Nanobody variants against the exodeoxyribonuclease 7 small subunit

The surface this nanobody covers is helical, with nonpolar side chains interspersed among polar and acidic ones. It belongs to the exodeoxyribonuclease 7 small subunit of Chromobacterium violaceum.

Target sequence: MAKAAKAPASFETALAQLEDIIQAMDSGDMPLETALASYKQGTELIKFCQGKLADAEQQLKILENNELKTLDLPNGQ

Starting nanobody: QVQLVESGGGLVQAGGSLRLSCAASGFTDGIRTMGWYRQAPGKQRELVAAIILRYFTKYADFVKGRFTISRGNAKNTVYLQMNSLSVEDTAVYYCATSSTLHVSPGSMDYWGQGTQVTVSS

Here is the predicted structure of the unmutated complex.
């Protein structure tokens, strides 16, 4: 079955799509139905970006913990 | 180097309304998220409402449609319209900004000094 529609391929692609949506909203020319669709899409893109940043931050914390554990080993030799 | 000034807090009876205002000044070009946060005594600071990239709003679940965040005509000004207030809404309310898309308190770069909201029964 199809996944959720319009999932972006990457964080960078999602940011580019958000920037396009913001520029269109700033213009003030959007028909109502297009503006509603763009708001819904923008909301999903933001959730995607937030999720990707949270995942990356968690992975960095894991790497830092592994390096800190290595550095915190033996005080006395 | 962003300065945030909140106003509009005060004492109000349960069921009443308040409108909070926040204006950001200084180096504001990088602001991507502005929001309202609250802290009751003995509790952690928590999101109330935020606006991301001037258009996209997020509300905490406890808001339940009672509060509305909006931006003003002036650049980098946001409001929080609070309706149907209850004693549980008593807290210091803070305005905050971020250069990111995150809304969590830990992701905010700058904080105002806060405005007290007290709801009496």
């Amino acid at each position: 079955m199809a996944k959720a529609a319009k999932a972006p391929a990457s964080f960078e692609t999602a940011l580019a799509q958000l920037e396009d949506i913001i520029q269109a909203m700033d213009s003030g020319d959007m028909p109502l139905e297009t503006a509603l669709a763009s708001y819904k899409q923008g909301t999903e893109l933001i959730k995607f970006c937030q999720g990707k940043l949270a995942d990356a931050e968690q992975q960095l914390k894991i790497l830092e913990n592994n390096e800190l554990k290595t550095l915190d080993l033996p005080n006395g030799q | 180097q962003v300065q945030l000034v909140e106003s509009g807090g005060g004492l109000v009876q349960a069921g009443g309304s308040l409108r909070l205002s926040c204006a950001a000044s200084g180096f504001t070009d990088g602001i991507r998220t502005m929001g309202w946060y609250r802290q009751a005594p003995g509790k952690q600071r928590e999101l109330v409402a935020a606006i991301i990239l001037r258009y996209f709003t997020k509300y905490a679940d406890f808001v339940k449609g009672r509060f509305t965040i909006s931006r003003g005509n002036a650049k980098n000004t946001v409001y929080l319209q609070m309706n149907s207030l209850s004693v549980e809404d008593t807290a210091v309310y803070y305005c905050a900004t971020s250069s990111t898309l995150h809304v969590s308190p830990g992701s905010m770069d700058y904080w105002g000094q806060g405005t007290q909201v007290t709801v009496s029964s």

The nanobody meets the target through two loops, CDR2 and CDR3. Residues are numbered sequentially along each chain, not by an antibody scheme. All structures here are predicted, and the binding outcomes are computed from them, not measured. Each variant is built on and compared with the best design so far, called the reference.

1. Problem: In CDR2, Phe56 rests against target Leu18, Ile22, Met25, Tyr39, Gly42 and Ile46, while Thr57 hydrogen-bonds to target Tyr39. What do F56S and T57W do together? Solution: Predicted binding is far weaker, and no reliable pose emerges. Losing the phenyl ring is a plausible cause, but this pair cannot separate the two effects.

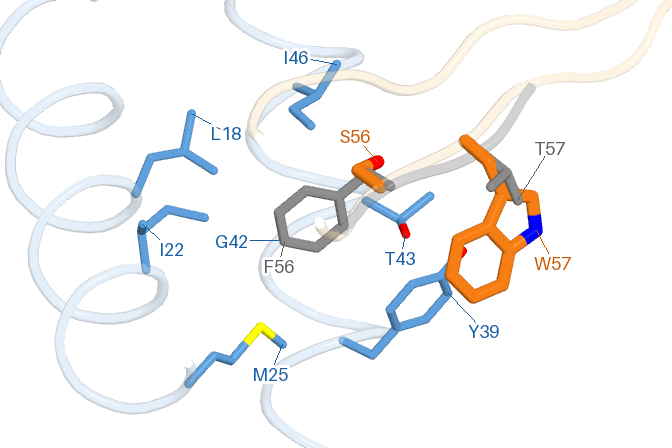
F56S and T57W overlaid on the reference pose near target Met25, Tyr39 and Ile46, with old side chains gray, new ones orange and target residues blue. Here and below, any dashes link polar atoms that lie close in one sampled model; the text follows the consensus of the predictions, so the two can differ.

2. Problem: F56L keeps that CDR2 position nonpolar, and H102M replaces a CDR3 histidine lying against target Gln50 and Leu53. How does the pair fare? Solution: It is strongly disfavored by the calculation. The nanobody cannot be placed with confidence, and either mutation could be responsible.

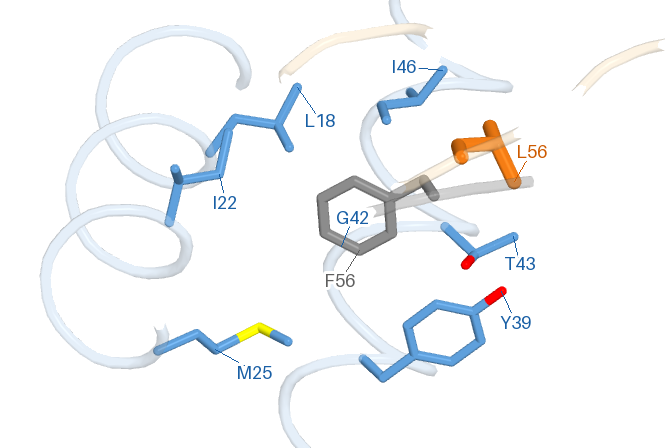
F56L beside target Leu18, Met25, Tyr39 and Ile46.

3. Problem: What if F56V alone sets a small, branched side chain where the ring meets target Met25, Tyr39 and their neighbors? Solution: The variant is predicted to bind much more weakly. Its placement is uncertain, but valine is probably too short to span the patch.

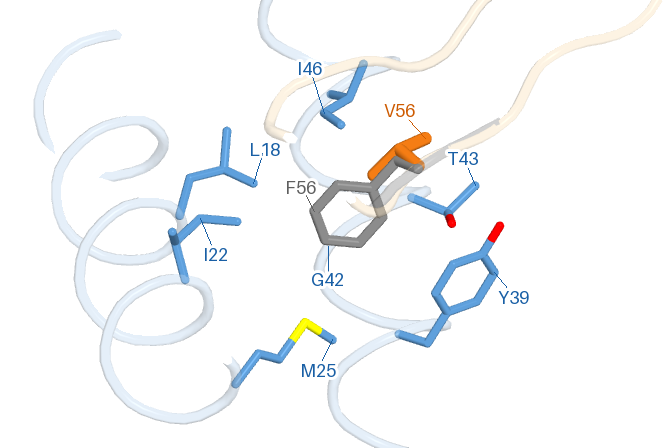
F56V overlaid on the reference pose, with target Ile22, Met25, Tyr39 and Ile46.

4. Problem: Binder Thr57 hydrogen-bonds to target Tyr39 through both backbone and side chain. What follows from T57M? Solution: Predicted binding is about the same, and threonine stays. Methionine retains the backbone bond, suggesting that the threonine hydroxyl adds little.

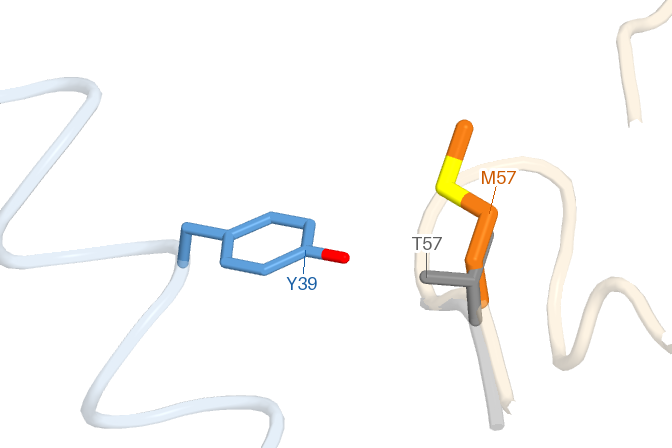
T57M next to target Tyr39.

5. Problem: In CDR3, Leu101 touches target Cys49 and makes a backbone hydrogen bond to target Gln50. What does L101D do? Solution: The modelled interaction gets far weaker, with no dependable pose. A likely reason is the cost of stripping water from a carboxylate at a nonpolar contact.

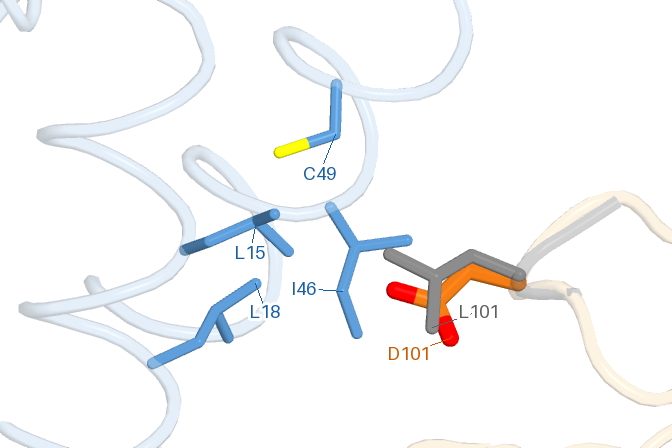
L101D overlaid on the reference pose, with target Leu15, Leu18, Ile46 and Cys49.

6. Problem: Isoleucine is one carbon larger than valine. How does F56I suit the target patch around Met25 and Ile46 that the ring covers? Solution: It is predicted to diminish binding sharply. No convincing complex forms, which hints that nonpolar character cannot replace a broad, flat ring.

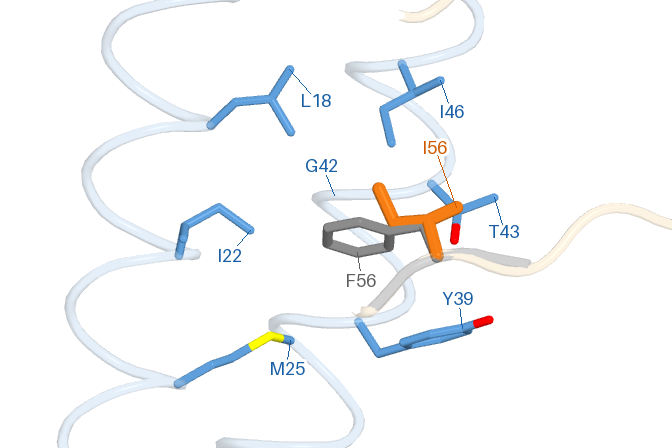
F56I overlaid on the reference pose, among target Met25, Tyr39, Gly42 and Ile46.

7. Problem: Tyr55 in CDR2 lies against target Ile22, Met25 and Asp26 and hydrogen-bonds to that aspartate. What happens with Y55N? Solution: Predicted binding is much weaker, and the pose is unresolved. Asparagine can donate hydrogen bonds, but presumably lacks tyrosine's reach and packing surface.

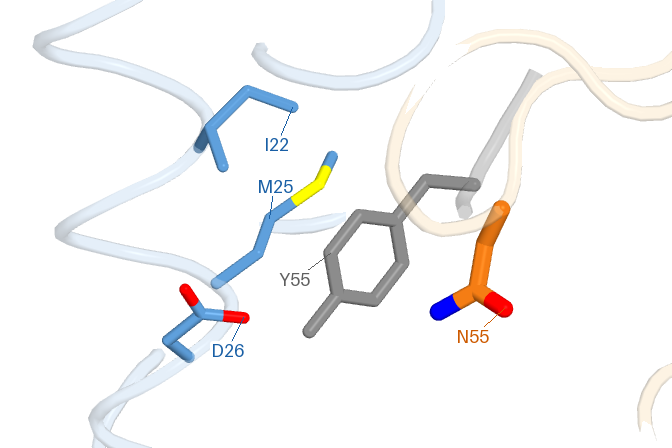
Y55N overlaid on the reference pose, with target Ile22, Met25 and Asp26.

8. Problem: Lys58 in CDR2 has no consistent contact with the target. What comes of reversing its charge with K58E? Solution: The variant is predicted to bind more tightly and becomes the reference. Glu58 hydrogen-bonds to target Gln50, while binder Thr57 loses its backbone bond to target Tyr39. A carboxylate is a good acceptor for a glutamine amide, and the new bond may outweigh the lost one.

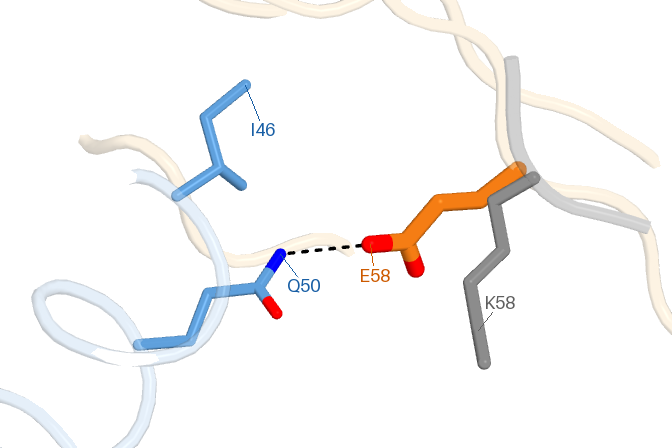
K58E with target Ile46 and Gln50.

9. Problem: In this reference, binder Tyr55 hydrogen-bonds to both the side chain and backbone of target Asp26. What is the effect of Y55I? Solution: The calculation strongly disfavors it. Ile55 touches target Ile22, Met25 and Tyr39 but not Asp26. Binder Phe56 trades target Met25 for Leu18, and binder Thr57 regains its backbone bond. These shifts apparently cannot repay the loss of the bonds to Asp26.

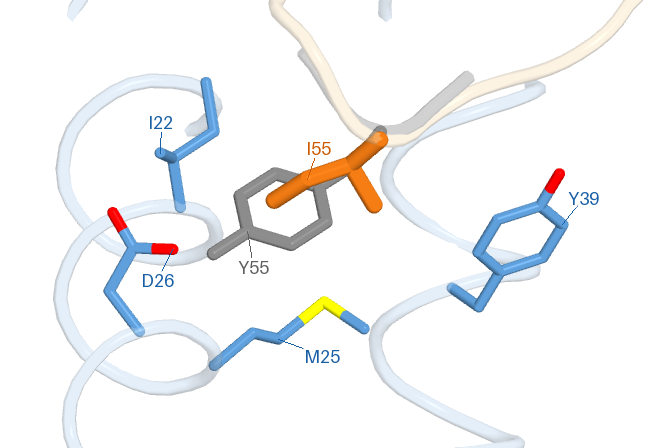
Y55I among target Ile22, Met25, Asp26 and Tyr39.

10. Problem: Suppose Y55I is joined by L101I, which reshapes the leucine touching target Cys49. What then? Solution: The modelled interaction is far weaker than the reference's. Ile101 keeps the leucine's contacts and adds packing against target Gln50, but Ile55 again misses target Asp26. Since Y55I alone causes a large drop, it probably accounts for this one.

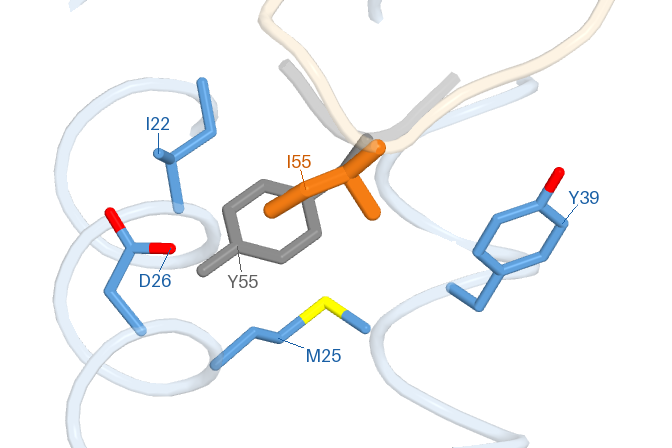
Y55I in the double variant, with target Ile22, Met25, Asp26 and Tyr39.

11. Problem: Thr100 in CDR3 only grazes target Leu53. What does removing a methyl group with T100S do? Solution: It is predicted to boost binding and is carried forward alongside Glu58. Serine brushes the same residue just as lightly, so the contacts do not explain the gain.

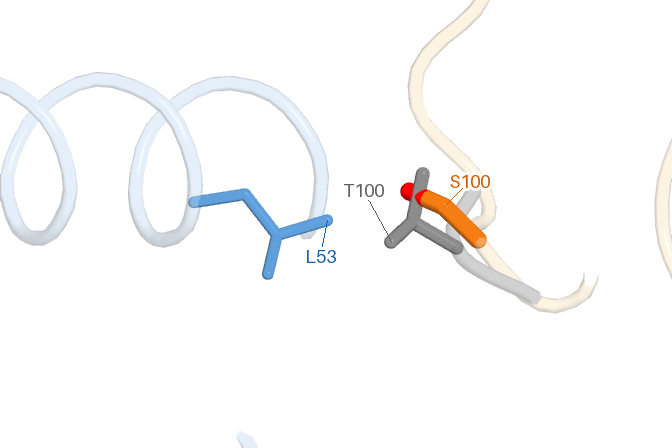
T100S beside target Leu53.

12. Problem: Arg54 in CDR2 forms a salt bridge with target Asp26. How does R54T fare? Solution: The variant is predicted to bind far more weakly and has no trustworthy pose. Threonine is short and uncharged, so loss of the ion pair is the likely cause.

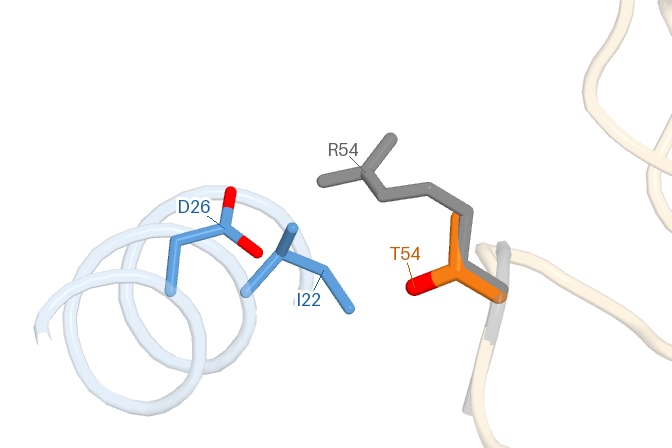
R54T overlaid on the reference pose, with target Ile22 and Asp26.

13. Problem: In CDR3, His102 now rests on target Gln50, which Val103 only skims. What do H102L and V103L do together? Solution: The modelled interaction gets stronger, and both enter the reference. Leu102 contacts target Gln50, Leu53 and Glu57, while Leu103 remains peripheral. The binder's own Leu53 gains target Ile46, and its Phe56 loses target Ile22. Broader packing at 102 may help, though neither mutation is tested alone.

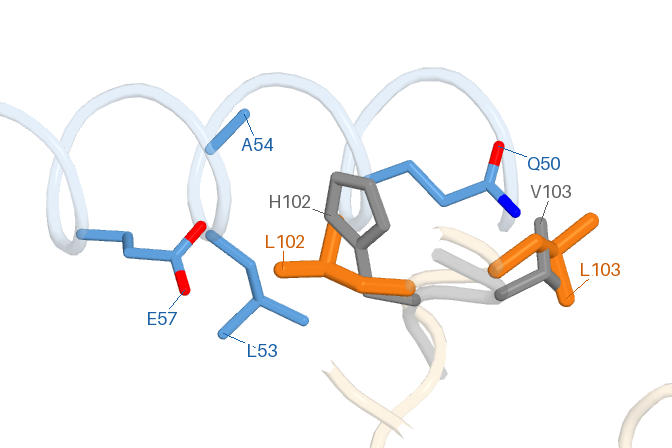
H102L and V103L with target Gln50, Leu53, Ala54 and Glu57.

14. Problem: Binder Tyr55 now engages target Met25 and Asp26, and binder Phe56 covers target Met25, Tyr39, Gly42 and Ile46. What results from Y55L with F56M? Solution: Predicted binding is much weaker. Leu55 takes over the patch that Phe56 held, Met56 moves to target Thr43, Ile46 and Lys47, and binder Glu58 loses its bond to target Gln50. Without its two rings, the loop seems to slide along the surface.

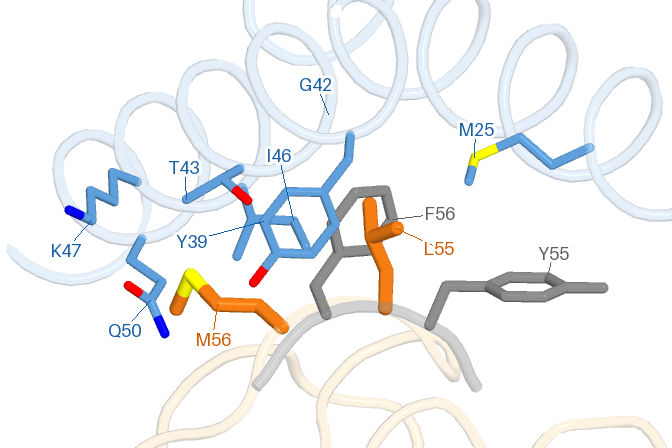
Y55L and F56M with target Met25, Tyr39, Thr43, Ile46 and Lys47.

15. Problem: Binder Leu102 lies against target Gln50, Leu53 and Glu57. What does a positive charge, L102R, do here? Solution: The modelled interaction is essentially unchanged, so leucine stays. Arginine touches target Leu53 and Ala54 and forms a salt bridge with Glu57. That pairing may simply offset the cost of desolvating and ordering a flexible side chain.

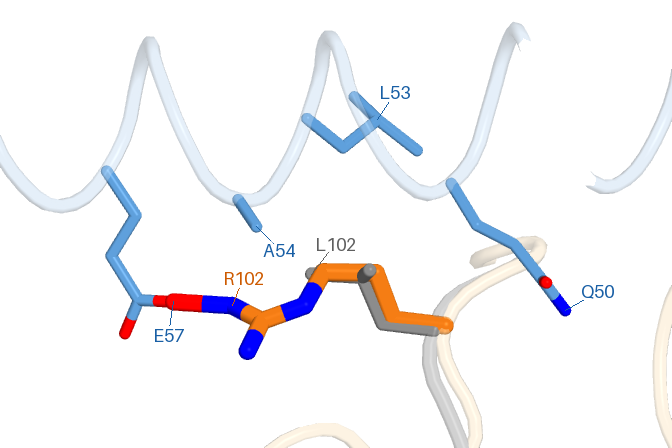
L102R with target Gln50, Leu53, Ala54 and Glu57.

16. Problem: And what does arginine do as F56R, replacing the ring on target Met25, Tyr39, Gly42 and Ile46? Solution: It is predicted to diminish binding greatly, leaving no settled pose. This largely nonpolar patch probably offers little to compensate a buried charge.

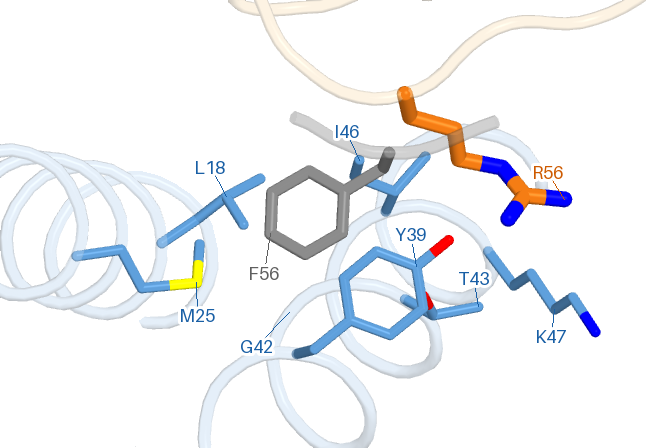
F56R overlaid on the reference pose, with target Met25, Tyr39, Gly42 and Ile46.

17. Problem: Binder Phe56 covers those same four residues in a reference that carries several changes from the start. How does F56V fare in this setting? Solution: It is again heavily disfavored by the calculation. This time a pose forms, with Val56 reaching only target Tyr39 and Ile46. Binder Arg32 gains contact with target Leu15, but the bonds from binder Tyr55 to the target Asp26 backbone and from binder Glu58 to target Gln50 disappear. The ring may therefore also position its neighbors.

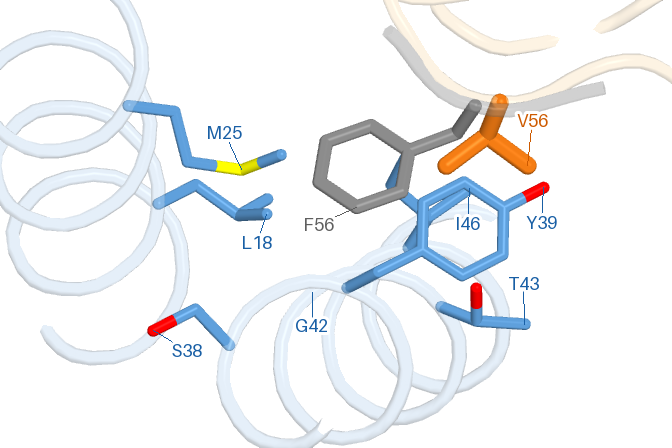
F56V with target Met25, Tyr39, Gly42 and Ile46.

The best design overall is variant 13, which carries K58E, T100S, H102L and V103L. It is predicted to bind far more tightly than the start, and its interface is modelled with confidence.

Final sequence: QVQLVESGGGLVQAGGSLRLSCAASGFTDGIRTMGWYRQAPGKQRELVAAIILRYFTEYADFVKGRFTISRGNAKNTVYLQMNSLSVEDTAVYYCATSSSLLLSPGSMDYWGQGTQVTVSS

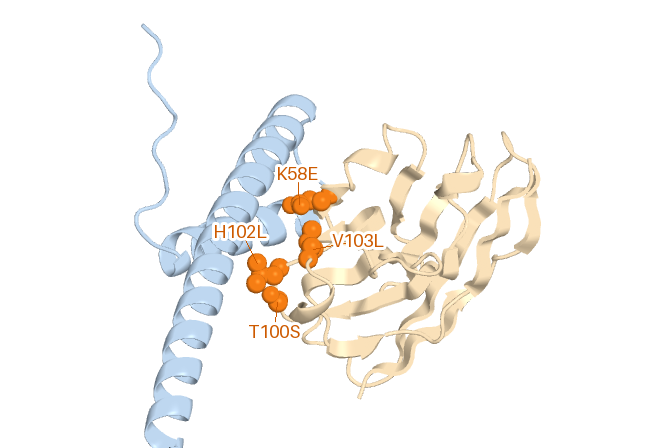
The whole final complex, with the target pale blue, the binder pale orange and side chains that differ from the start as orange spheres.

What does this target want from a binder? In CDR2, the predictions favor a phenylalanine ring at 56 over target Met25, Tyr39, Gly42 and Ile46, with nonpolar support from binder Ile52 and Leu53. They favor two partners for target Asp26, the positive charge of Arg54 and the hydrogen bonds of Tyr55, plus an acceptor at 58 for target Gln50. Binder position 57 accepts threonine or methionine.

In CDR3, they favor leucine at 101 against target Cys49 and Leu53, serine over threonine at 100, and the leucine pair at 102 and 103, with arginine about equally good at 102. They argue against replacing either CDR2 ring with a smaller side chain, giving up the salt bridge to target Asp26, or introducing arginine at binder position 56 or aspartate at 101.